The target was a cytosolic protein from Bacillaceae.

Target sequence: MKTMYDVQQLLKRFGTFIYTGNRLADLDLMESELKEIKNMNMLQANDYTQALLLVRKEKRRLKQMEERNNDISNGD

Starting nanobody, numbered sequentially along the chain: QVQLQESGGGLVQAGGSLRLSCTYSGQTFSIVLMGWFRQAPGKERETVATIFFIDGSTQYADAVKGRFTISRDNAKDTVYLEMNSLKPEDTAVYYCASRQNAFFRPSKFNWGQGTQVTVSS

Co-folded model of the target and the binder:
Amino acid sequence: MKTMYDVQQLLKRFGTFIYTGNRLADLDLMESELKEIKNMNMLQANDYTQALLLVRKEKRRLKQMEERNNDISNGD
Amino acid sequence: QVQLQESGGGLVQAGGSLRLSCTYSGQTFSIVLMGWFRQAPGKERETVATIFFIDGSTQYADAVKGRFTISRDNAKDTVYLEMNSLKPEDTAVYYCASRQNAFFRPSKFNWGQGTQVTVSS
């Protein structure tokens, strides 16, 4: 488990294709799905932790880009 | 939609064997995995065995490894749970469940009604 692509492939094995048109909302849904699969003992704890960290890192990246874009739009 | 029907439950003595069957019907092309789950009185439902439809790979709970086998017969649209060396602690209602492809939302399990397995000492 090393990339967001790996997280997406994992979720596809469980039938989950999240693409709502809002990438931050998609990442929130992915996090919830990973927790549900882990709670059913269908995902090992190490794989869950690695997938969760990748999702949270991607969320932080997108939020930082959104803040940068808002600063440019509102520029002084 | 997918419909699930479990069968094969019953009363068996410890050390005995039992085979559960789960027949699936409806929009079965969308199924990506099926599993057997169990719930004993006063306990949470737990995963017993899983089979992934894309490659036939399987997963088992530690408590049943080496004793239970999940398998699929595509010609009969049926998933089986072969249970050997049964113990009283295997007593539970056993549920078949499926997950289907879901787009734009998380998938979820579709559950059967359950079949009782009782293992006497």
């Amino acid at each position: 488990m090393k990339t967001m692509y790996d997280v997406q492939q994992l979720l596809k094995r469980f039938g989950t294709f999240i693409y709502t048109g809002n990438r931050l909302a998609d990442l929130d849904l992915m996090e919830s799905e990973l927790k549900e699969i882990k709670n059913m003992n269908m995902l090992q704890a190490n794989d869950y932790t690695q997938a969760l960290l990748l999702v949270r890192k991607e969320k932080r990246r997108l939020k930082q880009m959104e803040e940068r874009n808002n600063d440019i739009s509102n520029g002084d | 939609q997918v419909q699930l029907q479990e069968s094969g439950g019953g009363l068996v003595q410890a050390g005995g064997s039992l085979r559960l069957s789960c027949t699936y019907s409806g929009q079965t092309f969308s199924i990506v995995l099926m599993g057997w789950f169990r719930q004993a009185p006063g306990k949470e439902r737990e995963t017993v065995a899983t089979i992934f439809f894309i490659d036939g790979s399987t997963q088992y709970a530690d408590a049943v490894k080496g004793r239970f086998t999940i398998s699929r017969d595509n010609a009969k649209d049926t998933v089986y749970l072969e249970m050997n060396s049964l113990k009283p602690e295997d007593t539970a209602v056993y549920y078949c469940a499926s997950r289907q492809n879901a787009f734009f939302r998380p998938s979820k399990f579709n559950w059967g009604q359950g079949t009782q397995v009782t293992v006497s000492s």

Nothing was measured in a laboratory: every structure and every effect on binding described here is a computational prediction.

## Variant 1: R99Q, Q100H, N101Y

Three neighboring residues changed in the binder's CDR3 loop. R99 had formed a salt bridge with target E33 and a hydrogen bond to the F14 backbone, Q100 had grazed G15, and N101 had rested against F17.

Computed binding went down sharply, and no reliable complex emerged. Glutamine cannot replace arginine's positive charge, a plausible cause, although the other mutations may have contributed.

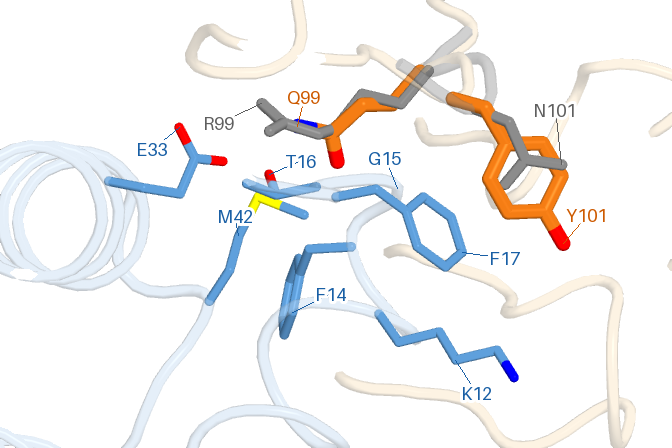
R99Q and N101Y near target F14, F17 and E33, with old side chains in gray, new ones in orange and target residues in blue. Throughout, dashed lines are the polar contacts of just the one model drawn; the description keeps to bonds found in a majority of the models.

## Variant 2: F104D, S107A, F109W

In CDR3, F104 had paired its backbone with that of target F17 and leaned on Y19. S107 had contacted G15 and T16, while F109 lay against M40 and M42.

Computed binding held about level, and the starting design was retained. D104 added hydrogen bonds to the target backbone at Y19 and T20, A107 bonded through its backbone to E33, and W109 kept the methionine contacts. The new bonds brought no net benefit, perhaps because removing water from polar groups has a cost.

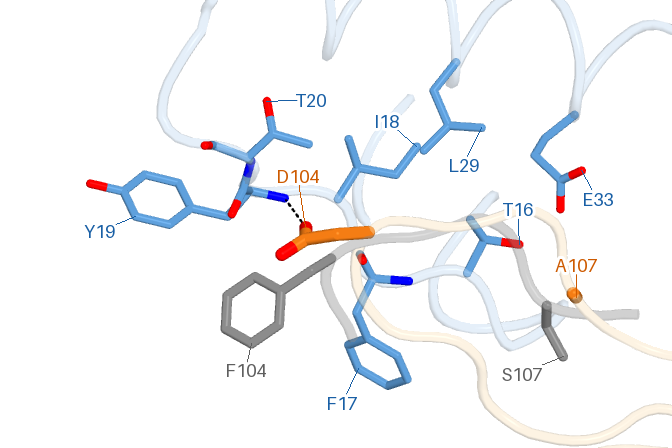
F104D and S107A near target T16, F17, Y19, T20 and E33.

## Variant 3: F52I, Q100K, N101Y

F52, in CDR2, had covered target R13 and F14. In CDR3, Q100 had brushed G15 and N101 had touched F17.

The mutations were predicted to diminish binding greatly, leaving the docking uncertain. Isoleucine lacks a flat face to lay against arginine or phenylalanine, but N101Y, shared with variant 1, was also a suspect.

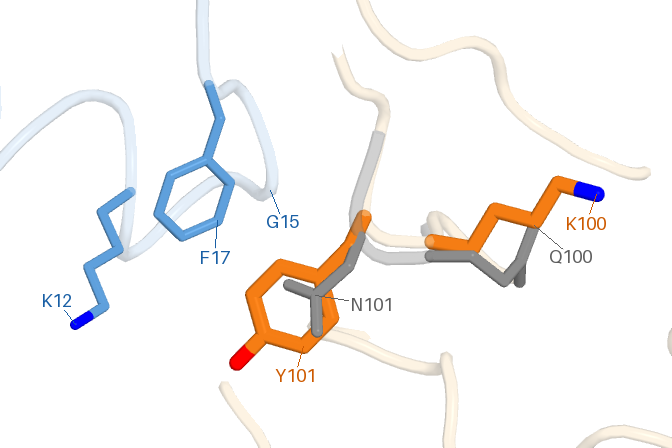
N101Y and Q100K near target K12, G15 and F17.

## Variant 4: D55E, S57Y, F109P

The binder's D55 and S57 had held target R13 through a salt bridge and a hydrogen bond, respectively. F109 had covered M40 and M42.

Computed binding fell steeply, with no dependable model of the complex. D55E preserved the charge, so likelier causes were tyrosine's bulk beside R13 or proline, which removes the aromatic surface and constrains the backbone.

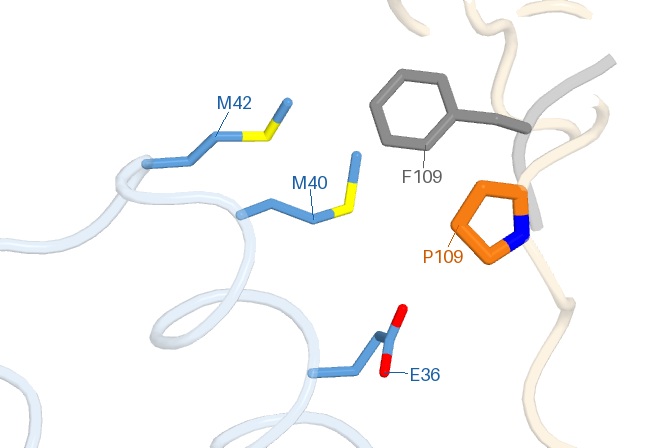
F109P near target E36, M40 and M42.

## Variant 5: V32L, F104L, P106Y

V32, in CDR1, had sat against target F14 and G15. In CDR3, F104 had contacted F17 and Y19, and P106 had rested on helical residues L29 and E33.

Computed binding went far down, and the binder could not be placed with confidence. Leucine may have crowded position 32, or losing proline may have loosened CDR3.

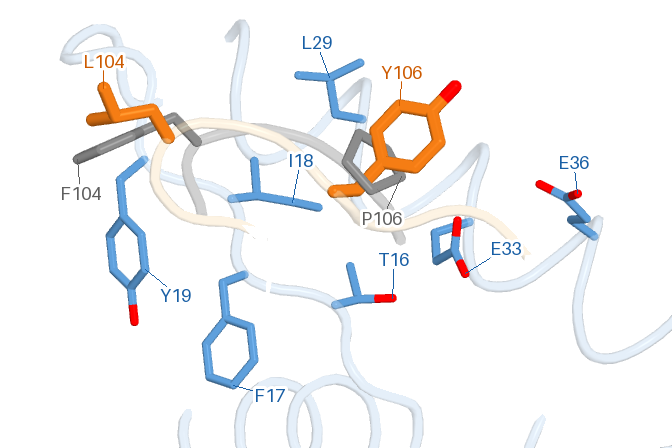
P106Y and F104L near target F17, Y19, L29 and E33.

## Variant 6: D55M, R99H, S107N

The binder's D55 and R99 had formed salt bridges with target R13 and E33, respectively. S107 had adjoined G15 and T16.

This combination was predicted to diminish binding severely and gave no trustworthy complex. Methionine is uncharged and histidine mostly neutral, so the loss of charge pairing was a reasonable explanation.

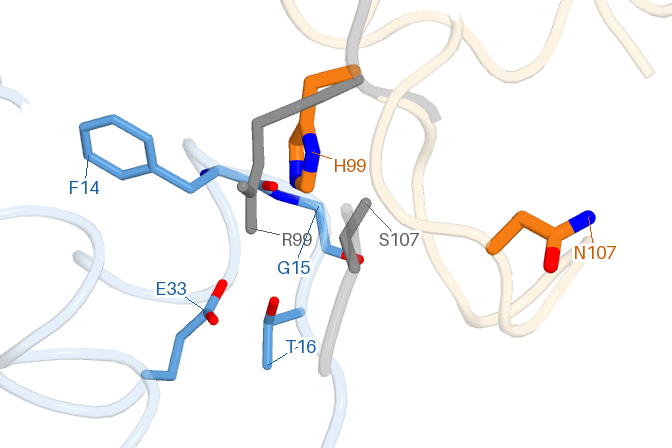
R99H and S107N near target F14, G15, T16 and E33, with the variant laid onto the earlier design's pose.

## Variant 7: L33V, N101L, R105Y

L33, in CDR1, had touched target F14. In CDR3, N101 had met F17, while R105 only skimmed T16, F17 and I18.

Computed binding dropped a long way, and the orientation became uncertain. Valine may have been too short to reach F14. Alternatively, hydrophobic replacements may have suited positions 101 and 105 poorly.

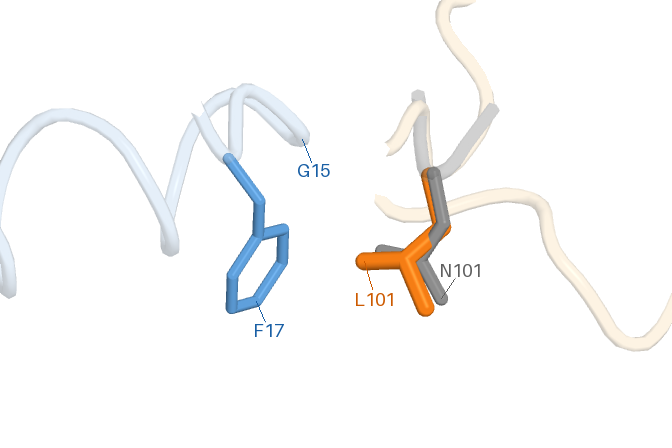
N101L near target G15 and F17.

## Variant 8: N101R, S107A, F109W

These CDR3 mutations replaced N101 beside target F17, S107 beside G15 and T16, and F109 over M40 and M42.

Computed binding went up, making this the best design so far, and all three mutations were carried forward. R101 stayed on F17, A107 touched G15 and bonded through its backbone to E33, and W109 covered the methionines. Elsewhere in the binder, F37 and T47 reached M42, and R99 gained a salt bridge to E36.

Variant 2 had shared S107A and F109W without a gain, suggesting that R101 helped or that D104 had offset a benefit there. Arginine can lie along an aromatic ring, which may suit F17.

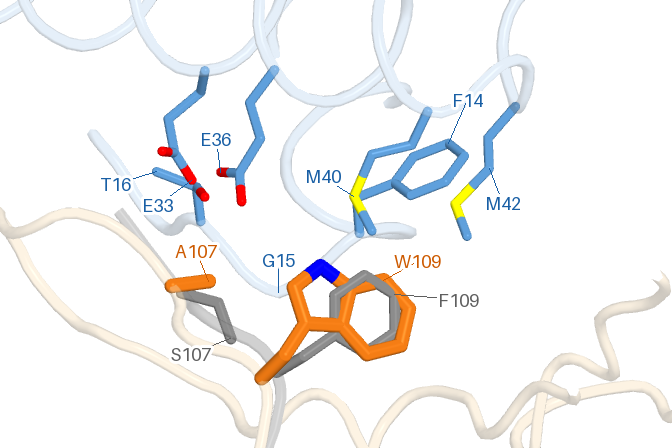
S107A and F109W near target G15, E33, E36, M40 and M42.

## Variant 9: V32F, L33I, R105W

The binder's V32 and L33 had both pressed on target F14, with V32 also meeting G15. R105 had lightly contacted T16 and L29.

Relative to variant 8, computed binding went down heavily, and no convincing complex formed. As in variant 5, a larger residue at position 32 accompanied the loss, hinting at limited room, though neither variant isolated it.

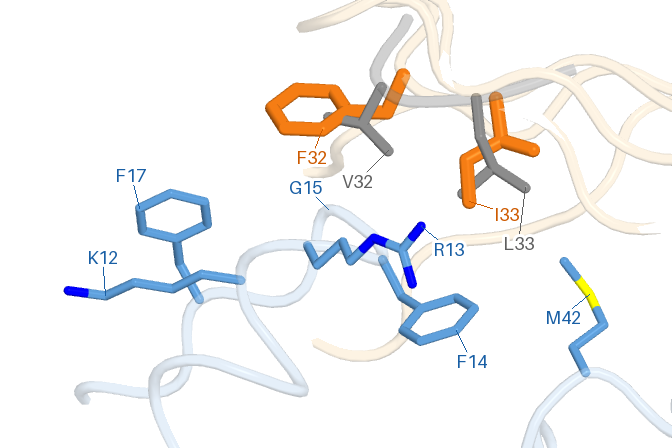
V32F and L33I near target R13, F14 and G15.

## Variant 10: D55T, R99P, F103D

The binder's D55 had paired with target R13, and R99 with E33, E36 and the F14 backbone. F103 had lain against F17.

A large fall in computed binding followed, with the docking unresolved. The mutations removed charged partners and an aromatic contact together, and proline may also have distorted CDR3.

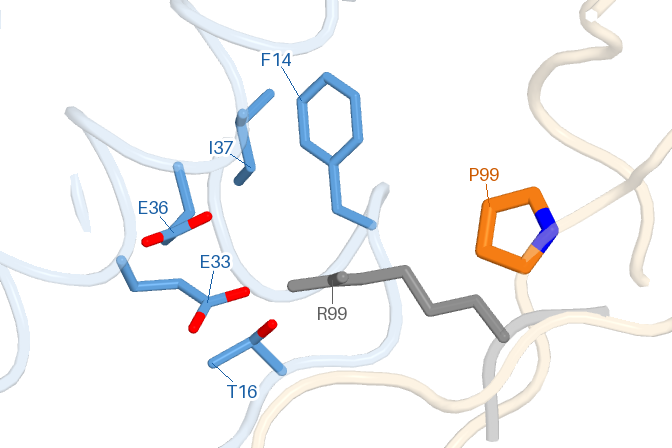
R99P near target F14, E33 and E36.

## Variant 11: I54D, A102N, F104D

I54, in CDR2, had made only glancing contact with target R13. In CDR3, A102 had paired backbones with G15 and F17, and F104 had paired with F17 while covering I18, Y19 and T20.

The mutations were predicted to boost binding and were all kept in the new best design so far. D54 formed a salt bridge with R13, N102 preserved the backbone pairing, and D104 kept its bond to F17 while adding one to the Y19 backbone. Binder W109 gained a hydrogen bond to E36, although T47 left M42. Since F104D had brought no net gain in variant 2, the added charge beside R13 was an attractive but unproven explanation.

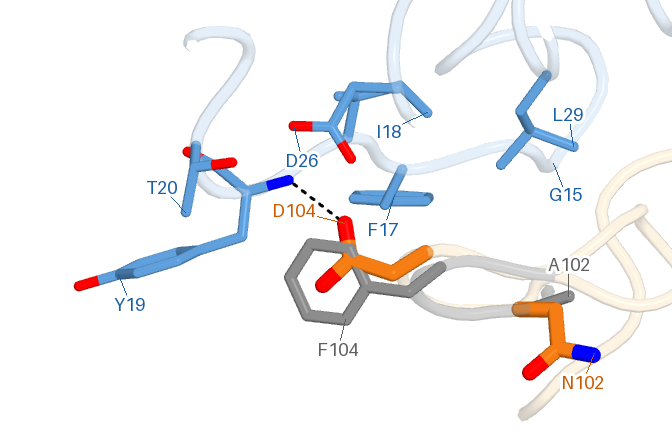
F104D and A102N near target G15, F17, I18, Y19 and T20.

## Variant 12: Q100H, F103Y, D104Q

Within CDR3, Q100 had grazed target G15, F103 had rested on F17, and D104 had bonded to the backbones of F17 and Y19.

Computed binding went up again, and this variant became the best design so far, with all three mutations retained. H100 and Y103 kept their predecessors' contacts. Q104 preserved the backbone bonds, touched I18 and hydrogen-bonded to D26. Glutamine is longer than aspartate, neutral and able to donate hydrogen bonds, so it probably suited this acidic neighbor better, though it was not tested alone.

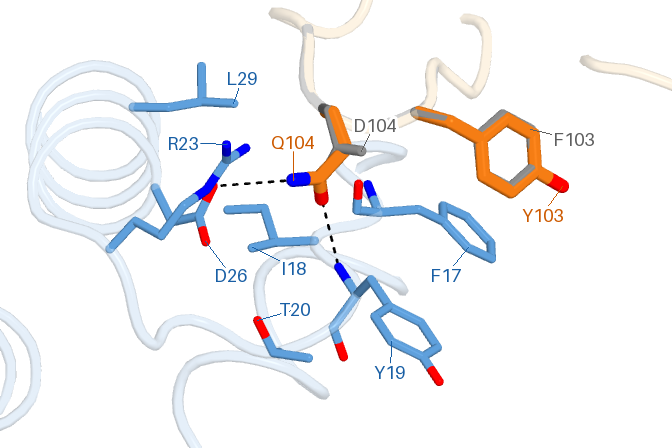
D104Q and F103Y near target F17, I18, Y19 and D26.

## Variant 13: S57D, R99H, N102K

The binder's S57 had hydrogen-bonded to target R13, R99 had engaged F14, E33 and E36, and N102 had paired with the backbone at G15 and F17.

Computed binding sank far below that of variant 12, without a credible complex. Every replacement of R99 had now ended this way, suggesting that its reach and charge mattered, although other mutations always accompanied it.

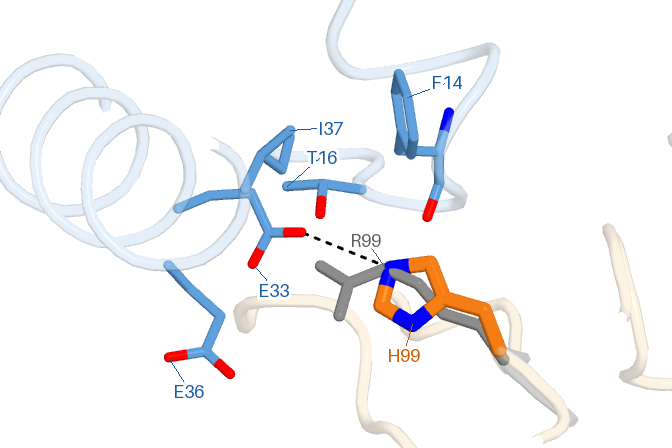
R99H near target F14, E33 and E36.

## Variant 14: S57Q, Y103I, R105W

The binder's S57 had bonded to target R13, Y103 had covered F17, and R105 had brushed T16 and L29.

This set was predicted to diminish binding substantially. Q57 kept the bond to R13, and W105 gained contacts with I18, L29 and E33. However, I103 found no stable partner, and binder R101 and N102 lost their interactions with F17. The new tryptophan contacts apparently could not compensate for a weaker hold on F17.

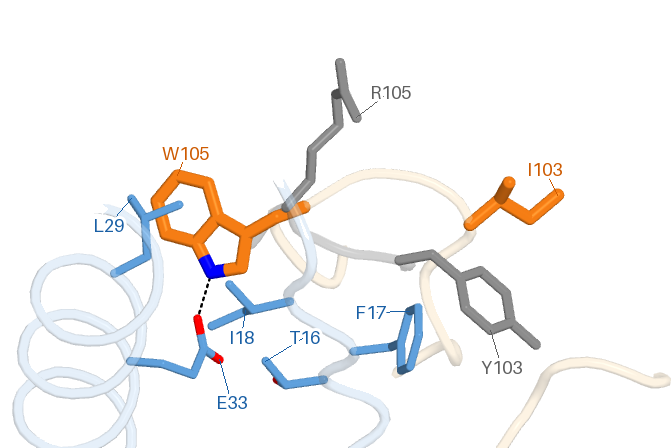
R105W and Y103I near target F17, I18, L29 and E33.

## Variant 15: F52W, D54E, Q104A

In CDR2, F52 had covered target R13 and F14, and D54 had paired with R13. Q104, in CDR3, had engaged F17, I18, Y19 and D26.

Computed binding went down. W52 kept its packing and added a bond to the R13 backbone, but E54 lost the salt bridge despite its unchanged charge. A104 retained the F17 pairing and touched T20, while giving up I18, Y19 and D26. Those lost contacts probably outweighed the additions.

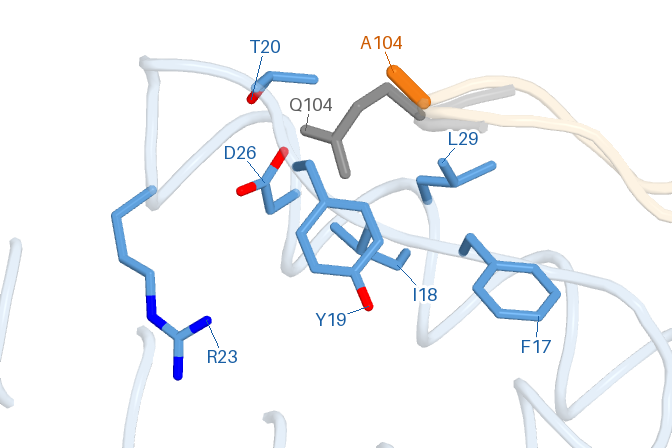
Q104A near target F17, I18, Y19, T20 and D26.

## Variant 16: D54S, D55E, P106K

The binder's D54 and D55 had both formed salt bridges with target R13, and P106 had rested on L29.

Computed binding was essentially unchanged, so variant 12 remained the best design so far. S54 lost contact, whereas E55 kept its salt bridge. K106 still touched L29, hydrogen-bonded to S32 and formed salt bridges with E33 and E36. Gains along this acidic helix may have balanced the loss at R13.

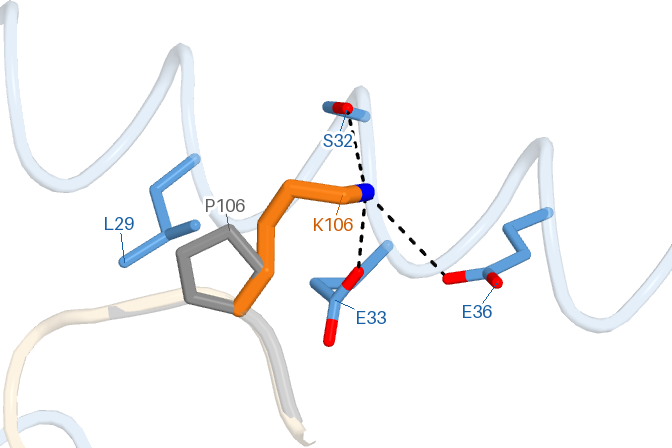
P106K near target L29, S32, E33 and E36.

## Variant 17: F52H, D54P, Q59M

In CDR2, F52 had lain against target R13 and F14, D54 had paired with R13, and Q59 had hydrogen-bonded to the M42 backbone.

Computed binding declined steeply. H52 bonded to the R13 backbone but left F14, P54 made no lasting contact, and M59 exchanged the hydrogen bond for packing on M42. Binder F37, R101 and Q104 also shed contacts, suggesting that the disturbance spread beyond CDR2.

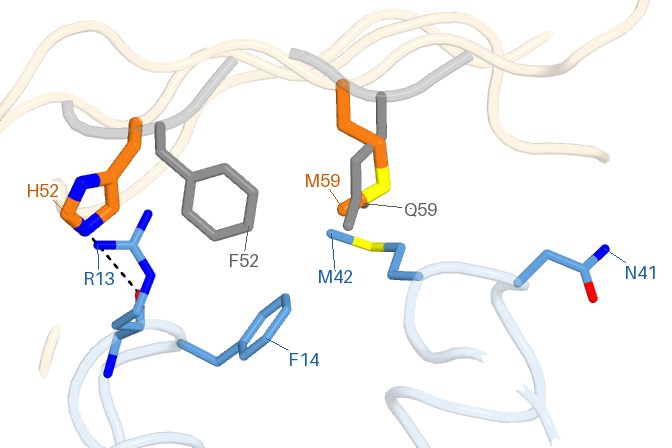
F52H and Q59M near target R13, F14 and M42.

## Variant 18: R101K, Y103R, R105S

In CDR3, R101 and Y103 had both contacted target F17, with R101 also meeting G15. R105 had skimmed T16 and L29.

The mutations were predicted to diminish binding markedly. K101 kept only G15, R103 and S105 made marginal contacts, and binder Q104 lost I18 and D26. As in variant 14, loosening the side chains around F17 appeared to unsettle the neighboring loop.

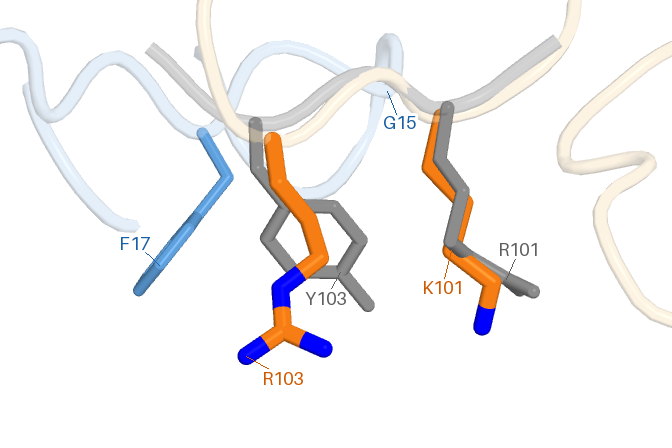
R101K and Y103R near target G15 and F17.

## What the predictions favor

Variant 12 was the best design overall, with a confidently modelled interface and computed binding far above the start. It carried I54D, Q100H, N101R, A102N, F103Y, F104Q, S107A and F109W.

Final sequence: QVQLQESGGGLVQAGGSLRLSCTYSGQTFSIVLMGWFRQAPGKERETVATIFFDDGSTQYADAVKGRFTISRDNAKDTVYLEMNSLKPEDTAVYYCASRHRNYQRPAKWNWGQGTQVTVSS

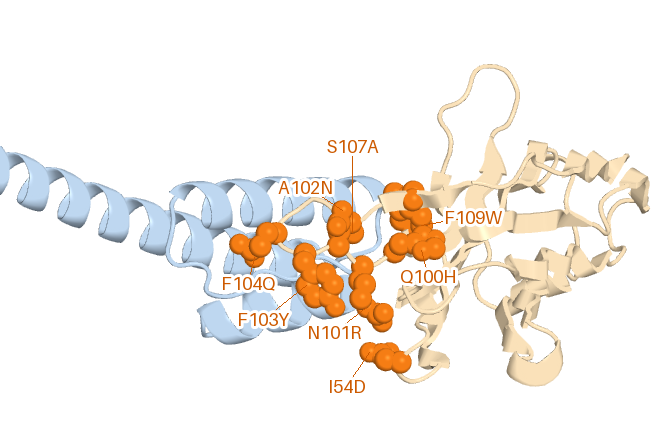
The final complex, with the target in pale blue, the binder in pale orange and side chains that differ from the start as orange spheres.

Because mutations came in groups, preferences at individual positions remained inferences. Along the target's G15–Y19 loop, the predictions favored backbone pairing from binder positions 102 and 104, with arginine at 101 and an aromatic ring at 103 against F17. Glutamine at 104 extended this surface to target D26.

Charge complementarity was favored on either side: binder R99 faced target E33 and E36, while D54, an acid at 55 and S57 surrounded target R13. Hydrophobic binder residues V32, L33 and F52 covered target F14. F37 and W109 covered target M40 and M42, with compact A107 nearby against G15.

The predictions argued against replacing binder R99, enlarging positions 32 or 57, removing the ring at 103, or introducing proline at 54 or 109. Every variant that changed R105 also fared poorly, which its slight contacts did not explain. Above all, they favored preserving the hold on target F14 and F17, since new contacts elsewhere did not make up for its loss.